# Mutating an antibody Fv against a HicA family toxin

The target is a type II toxin-antitoxin system HicA family toxin from a Verrucomicrobiota bacterium.

Target sequence (residues named without a prefix): MRTLPEISGNALVTCLCRHWDYHLIKQIGHHVRLETVNPRFQRLTIPVREKVTVELLMLILKSVAAHKRVEINQLLETL

Starting Fv (heavy chain H: and light chain L:, each numbered sequentially): VH: EVQLQESGPSLVKPSQTLSLTCSVTGDSVTNNYWNWIRKFPGNKLEYMGYIDPLGDTSYNPSLESRISITRDTSKNQYYLQLNSVTTEDTATYFCARSILLRYLDYWGQGTTLTVSS VL: QAVVTQESALTTSPGETVTLTCRSSTGAFSIFYTANWVQEKPDHLFTGLIGGTTNRIPGVPARFSGSLIGDKAALTITGAQTEDEAIYFCALSYNGVFVFGGGTKLTVL

Folding the sequences together gives this model.
Amino acid sequence: MRTLPEISGNALVTCLCRHWDYHLIKQIGHHVRLETVNPRFQRLTIPVREKVTVELLMLILKSVAAHKRVEINQLLETL
Amino acid sequence: EVQLQESGPSLVKPSQTLSLTCSVTGDSVTNNYWNWIRKFPGNKLEYMGYIDPLGDTSYNPSLESRISITRDTSKNQYYLQLNSVTTEDTATYFCARSILLRYLDYWGQGTTLTVSS
Amino acid sequence: QAVVTQESALTTSPGETVTLTCRSSTGAFSIFYTANWVQEKPDHLFTGLIGGTTNRIPGVPARFSGSLIGDKAALTITGAQTEDEAIYFCALSYNGVFVFGGGTKLTVL
Repeated sequence: MRTLPEISGNALVTCLCRHWDYHLIKQIGHHVRLETVNPRFQRLTIPVREKVTVELLMLILKSVAAHKRVEINQLLETL
Repeated sequence: EVQLQESGPSLVKPSQTLSLTCSVTGDSVTNNYWNWIRKFPGNKLEYMGYIDPLGDTSYNPSLESRISITRDTSKNQYYLQLNSVTTEDTATYFCARSILLRYLDYWGQGTTLTVSS
Repeated sequence: QAVVTQESALTTSPGETVTLTCRSSTGAFSIFYTANWVQEKPDHLFTGLIGGTTNRIPGVPARFSGSLIGDKAALTITGAQTEDEAIYFCALSYNGVFVFGGGTKLTVL
């Protein structure tokens, strides 16, 4: 597995919305709520303050990869 | 096919609480977003709020002190409660489904409420 | 609070192409903040037409399309029909709520 990139929360949100069929629902303080219905309903809450920590980024990517039934490397290629 | 039907009183007195029911067939109230919208005399629409798939609610800030949206998953219904009504709450009330707050695809036929002494 | 502005009325003829517009006080529409179009026919018959600014809801006739024109959202009816006489509302999806415009009354003569 290659090294995780440094990425802001906003950049992660943009990637997920543009490439992975997530939709911005609302911002709640320093977090953004994203949702998808493909393949089924999933809700994510992503901090948008600054760069996402490596630990949090991996948790989000694992959750998305499992839900979308793709490999994490496929997600990394779109960041 | 998804169908929504509003029910409730047609007349309520000022200061009382309005309570409306939306009965849903063709989808579960635990899927998607379930909205309340009202149309005033003069053809103006006001979005009131929703209950989402997880049971969380969001309300138009202008109504937040008076509004409550709830659901009963066993009856496949969701509800509007609006407290302390005035004549300015006279409107036709609609329930509507939305997918991800993007697609207001199915609407009920509306129920007209008059607030009068 | 966001304000959504639409033409109050437009007139067209059968077979003509007509475009309704929608402007938001929040600025340009985006993939995050979208315009949605609904049609109201007599007896409070509301039907969704467009969601996510450009996406036609399944079952909606192909003559209806959604687009962006500059900073406005647009609903275009290509080849208007007499049954398209209705009130058309634009709804902004913004921060966990919808905000409706005042509606455009379309007359087809």

All structures and binding outcomes here are computed, and none has been tested in an experiment.

## Round 1: H:D52E, H:L54V and L:G96E

What do two CDR-H2 substitutions and a glutamate in CDR-L3 do?

Result: The variant is predicted to bind far more weakly, and the start remains the working design. Originally, H:D52 forms salt bridges with R33 and R43, H:L54 rests against F41 and R43, and L:G96 makes a backbone-to-backbone hydrogen bond with I25. The variant has no reliable pose, so which mutation matters is unclear.

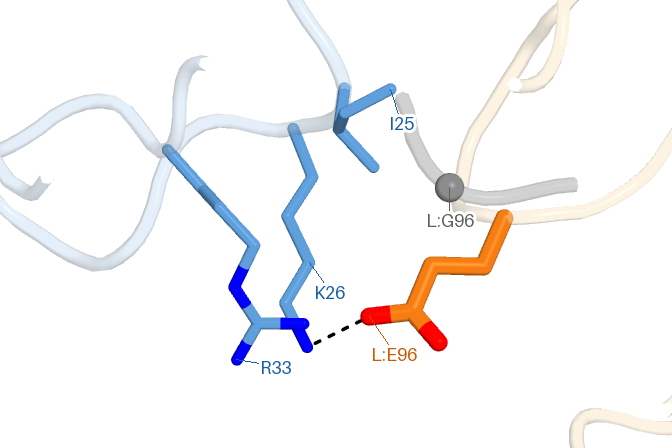
L:G96E near I25, K26 and R33, with the old residue in gray, the new one in orange and the target in blue. These views use one predicted model apiece and draw its polar contacts as dashes; the text follows the consensus of the predictions, so the two can differ.

## Round 2: H:Y33W, H:S58T and L:I31R

How do larger side chains in CDR-H1, CDR-H2 and CDR-L1 fare?

Result: They rank much lower and are dropped. In the working design, H:Y33 lies against E35 and hydrogen-bonds to it, H:S58 grazes K26, and L:I31 leans on R18. Tryptophan lacks tyrosine's hydroxyl, and an arginine beside R18 could be repelled, but the variant cannot be placed well enough to check either idea.

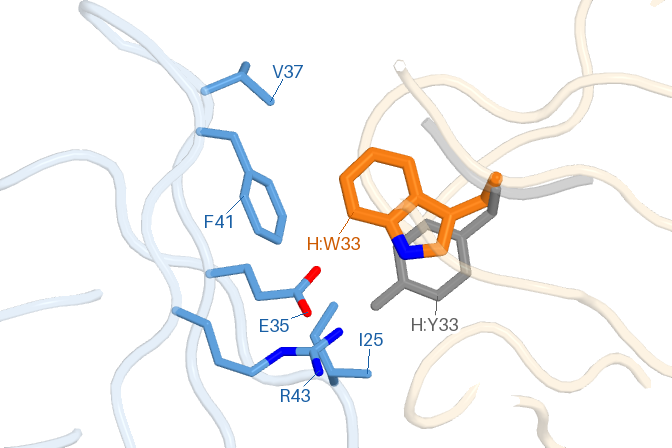
H:Y33W overlaid on the earlier pose, with I25, E35, V37, F41 and R43.

## Round 3: H:D52K, H:L100F and L:N95R

What follows from lysine in CDR-H2, phenylalanine in CDR-H3 and arginine in CDR-L3?

Result: This is a far poorer predicted binder, so the working design stands. H:D52K puts a positive charge where aspartate paired with R33 and R43, a plausible source of repulsion. The other mutations replace H:L100, which nestles against H23, E35 and V37, and L:N95, which hydrogen-bonds to the Q27 backbone. No dependable pose emerges.

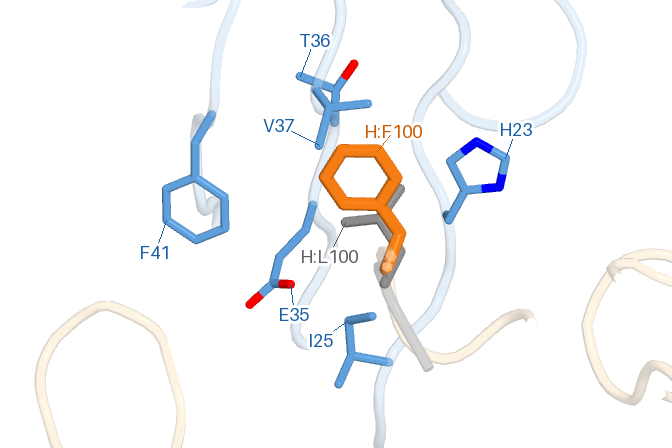
H:L100F superimposed on the earlier pose, among H23, I25, E35, T36, V37 and F41.

## Round 4: H:R102Y, L:I31Y and L:G96Q

How does the Fv respond to tyrosines in CDR-H3 and CDR-L1, plus glutamine in CDR-L3?

Result: The trio is predicted to diminish binding and is not kept. The Fv adopts a different pose. H:R102 lay against H23 and hydrogen-bonded to the L24 backbone, whereas the tyrosine meets L59 and K62. L:Y31 only brushes A66 in place of the R18 contact, and L:Q96 sits against F41 and R43, having lost the I25 backbone bond. These new contacts apparently do not make up for the old.

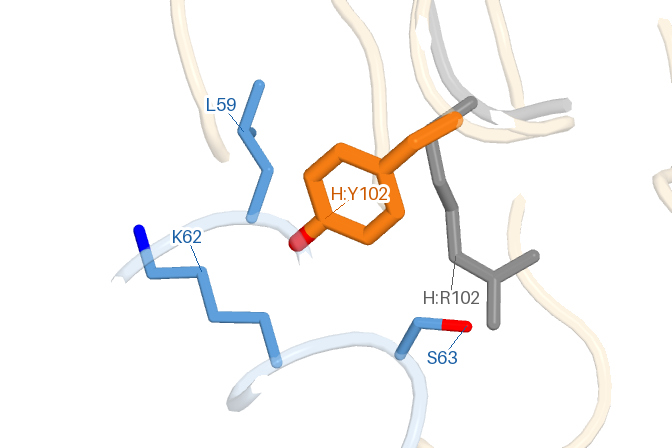
H:R102Y near L59, K62 and S63, with the old binder laid onto the new pose.

## Round 5: L:Y33L, L:N55K and L:V97Q

What does one mutation in each light-chain CDR do?

Result: The variant ranks higher and becomes the working design. L:Y33 only skimmed L24, and its leucine replacement has no stable target contact. Neither L:55 nor L:97 has one before or after. The contacts do not explain the gain, and no single mutation can take the credit.

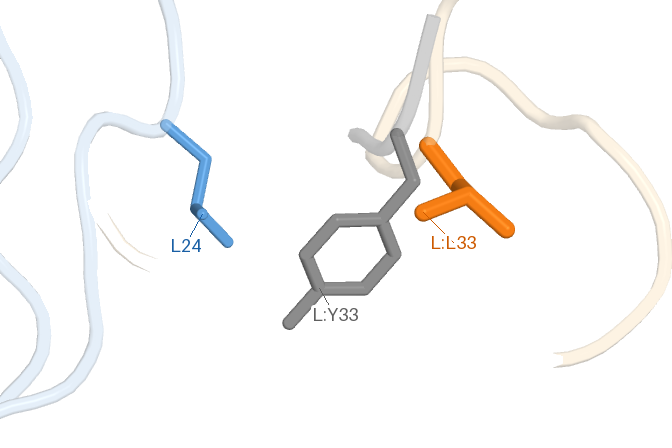
L:Y33L shown with L24.

## Round 6: L:T34V

What happens when this CDR-L1 threonine becomes valine?

Result: The swap is predicted to boost binding and is carried forward. Neither residue touches the target steadily. Valine keeps threonine's branched shape but trades a hydroxyl for a methyl, so better packing within the Fv is one possible reason.

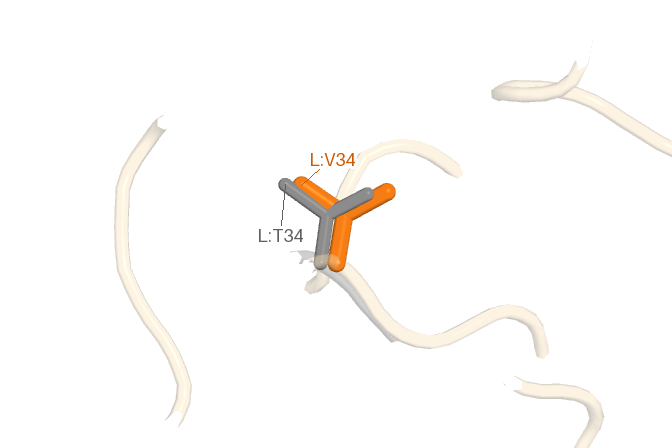
L:T34V, with no target residue close enough to draw.

## Round 7: H:G55A and H:S58D

How do alanine and aspartate fare in CDR-H2?

Result: The pair makes a better predicted binder, and both join the working design. Where H:S58 merely grazed K26, aspartate forms a salt bridge with it, and H:L100 also gains contact with F41. H:55 makes no lasting target contact as glycine or alanine. The new charge pair is the likeliest explanation, although H:S58D is not tested alone.

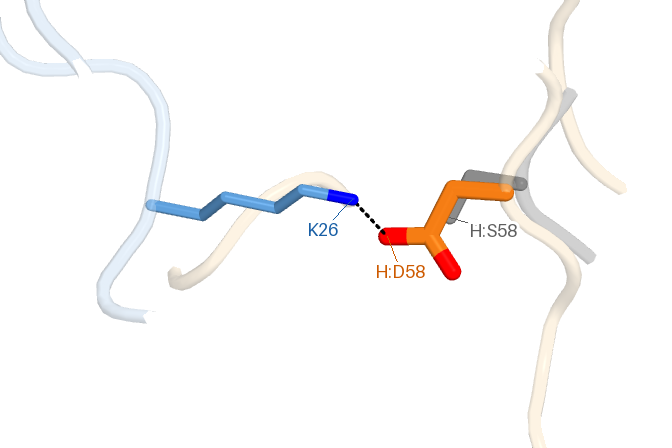
H:S58D beside K26.

## Round 8: H:L101M and L:F32G

What comes of methionine in CDR-H3 and glycine in CDR-L1?

Result: Predicted binding is about the same, and neither is adopted. L:F32 covers V13, T14 and C17 on the target's helix, along with L24, while glycine retains just a faint touch on L24. H:101 skims I25 either way. New contacts from L:I31 to L24 and from L:N95 to K26 may compensate for the missing ring.

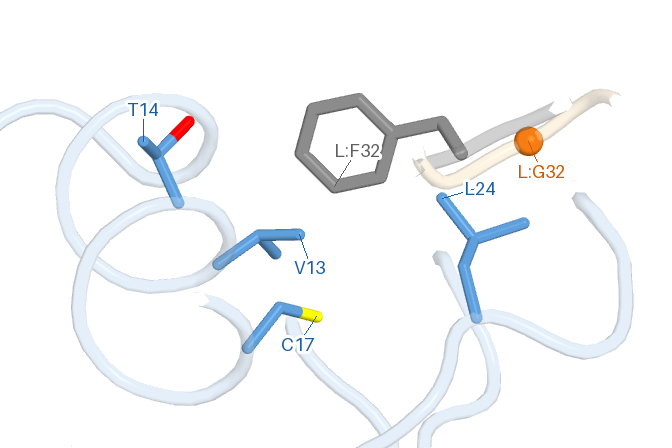
L:F32G with V13, T14, C17 and L24.

## Round 9: H:D52W, H:L100E and L:G96F

What do aromatics in CDR-H2 and CDR-L3 do alongside an acid in CDR-H3?

Result: They are predicted to diminish binding sharply and are discarded. In the working design, H:D52 pairs with R43 while lying near the like-charged E35, and H:L100 fits against H23, E35, T36, V37 and F41. Glutamate there could repel E35, and the new rings could crowd R43 and the L:G96 backbone bond to I25. With no trustworthy pose, these remain guesses.

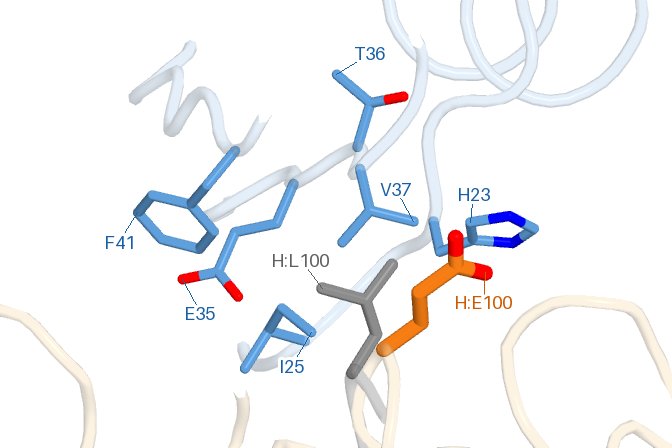
H:L100E laid onto the earlier pose, with H23, I25, E35, T36, V37 and F41.

## Round 10: H:L101M and L:S30G

How does the CDR-H3 methionine fare with a different CDR-L1 glycine?

Result: The variant ranks about level, leaving the working design unchanged. Methionine lies more fully against I25 than leucine did, and L:30 has no stable target contact in either form. H:D52 regains R33 and L:I31 reaches L24, but H:L100 loses F41 and L:F32 loses V13 and T14. The gains and losses may cancel.

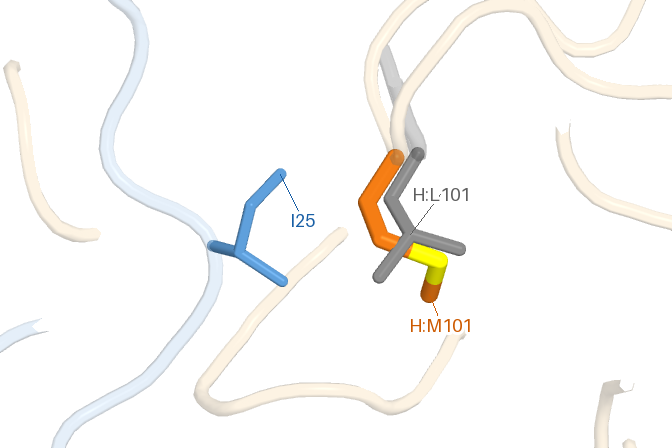
H:L101M next to I25.

## Round 11: H:D52N and H:L100F

What is the effect of an amide in CDR-H2 and a ring in CDR-H3?

Result: The Fv is predicted to bind much more weakly, and the pair is rejected. Asparagine removes the like charge near E35 but also gives up the salt bridge to R43. Phenylalanine may be too bulky for leucine's place between H23 and F41. The pose is uncertain, and either mutation could be responsible.

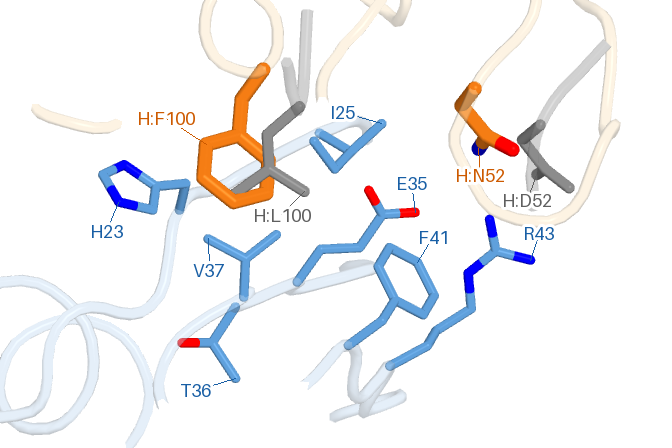
H:L100F and H:D52N with H23, I25, E35, T36, V37, F41 and R43.

## Round 12: H:D52E and L:N95W

What do a longer acid in CDR-H2 and tryptophan in CDR-L3 bring?

Result: The design ranks far lower, so neither is kept. Glutamate forms salt bridges with R33 and R43, and tryptophan spreads over L24, K26 and Q27 in place of asparagine's hydrogen bond to the Q27 backbone. Meanwhile, both H:L54 and H:L100 lose F41. The larger side chains may shift the fit at the expense of that hydrophobic packing.

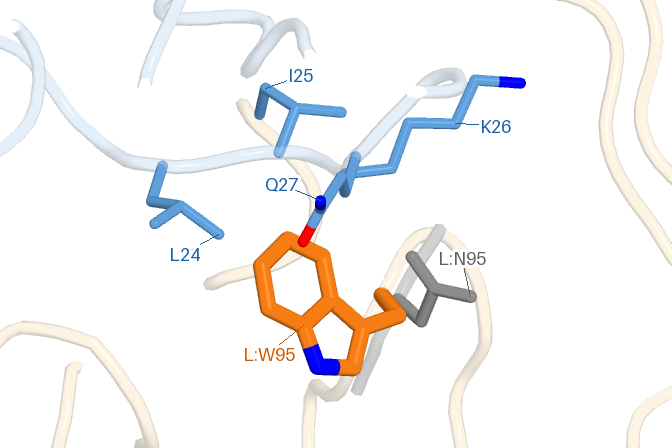
L:N95W with L24, I25, K26 and Q27.

## Round 13: H:Y103I and L:S30G

What happens with isoleucine in CDR-H3 and glycine in CDR-L1?

Result: This variant is predicted to bind more tightly and becomes the working design. Neither position holds a target contact before or after, so any effect is probably indirect. L:S30G brought no clear gain in round 10, which hints at H:Y103I without isolating it.

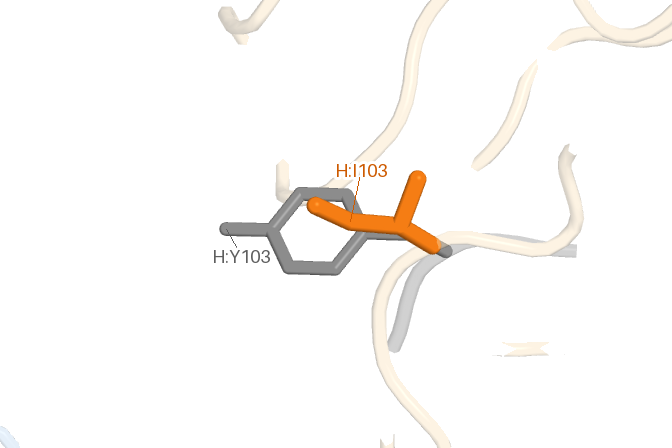
H:Y103I, with no target residue within drawing range.

## Round 14: H:N31S, H:L101M and L:V34I

How do conservative swaps in CDR-H1, CDR-H3 and CDR-L1 fare?

Result: Predicted binding hardly moves, and the working design stays. Methionine again settles against I25, which leucine only skims, while H:31 and L:34 remain without steady target contacts. H:D52 and H:D56 both gain salt bridges with R33, so extra contacts alone need not raise a design's rank.

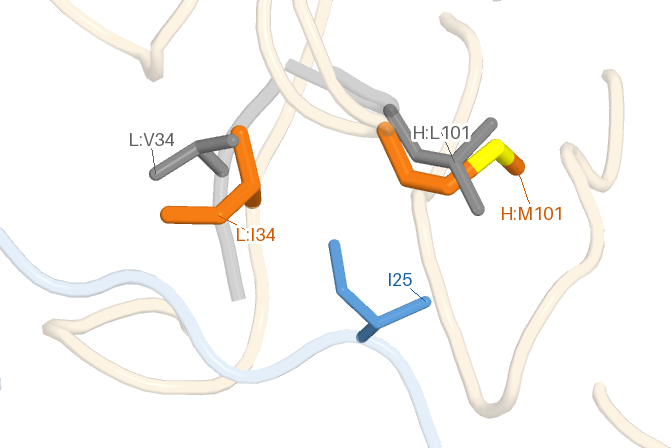
H:L101M and L:V34I, shown with I25.

## Round 15: H:P53T, H:D56Q and H:L100S

What do neutral polar residues do in CDR-H2 and CDR-H3?

Result: They give a much poorer predicted binder and are left out. H:P53 rested against F41, which threonine scarcely reaches. Glutamine replaces the H:D56 salt bridge to R43 with hydrogen bonds to R33 and R43. Serine trades leucine's broad packing for a hydrogen bond to E35, and H:Y33 gains one to R43. These bonds seem a poor substitute for the lost packing and charge pairing.

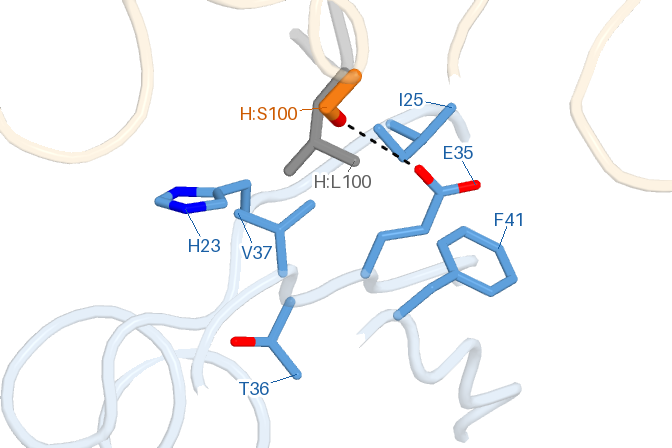
H:L100S among H23, I25, E35, T36, V37 and F41.

## The best design

The round 13 design is the best overall, ranking far above the start with a confidently predicted interface. It carries H:G55A, H:S58D, H:Y103I, L:S30G, L:Y33L, L:T34V, L:N55K and L:V97Q.

Its sequence: VH: EVQLQESGPSLVKPSQTLSLTCSVTGDSVTNNYWNWIRKFPGNKLEYMGYIDPLADTDYNPSLESRISITRDTSKNQYYLQLNSVTTEDTATYFCARSILLRILDYWGQGTTLTVSS VL: QAVVTQESALTTSPGETVTLTCRSSTGAFGIFLVANWVQEKPDHLFTGLIGGTTKRIPGVPARFSGSLIGDKAALTITGAQTEDEAIYFCALSYNGQFVFGGGTKLTVL

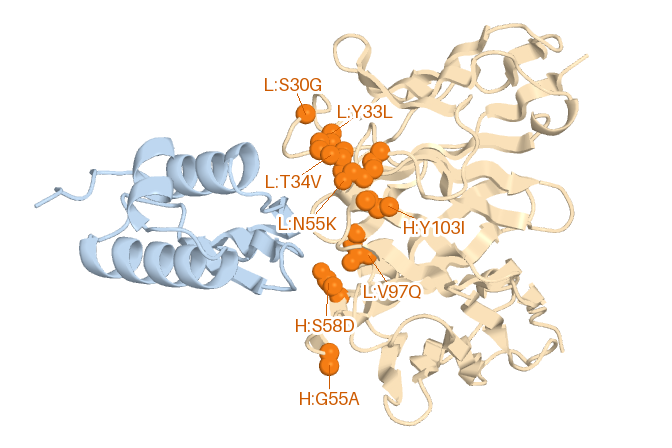
The final complex, with the target in pale blue, the binder in pale orange and side chains that differ from the start as orange spheres.

## What this target wants

The predictions favor acids facing the target's basic strand residues: H:D52 and H:D56 at R43, and H:D58 at K26. They also favor compact nonpolar side chains around the V37 and F41 loop, supplied by H:P53, H:L54, H:I99 and H:L100, with H:L100 extending to H23, E35 and T36.

H:Y33 hydrogen-bonds to E35, H:R102 to H23, and L:G96 to the I25 backbone. L:I31 and L:F32 cover the helix, though the L:F32 ring appears dispensable in the one combination tried.

The predictions argue against replacing H:D52, H:L100 or L:G96, or giving up the F41 packing. Every variant that did the former ranks lower, although each carried several mutations. The predicted gains come from keeping this core and changing its surroundings, mostly at positions with little or no target contact.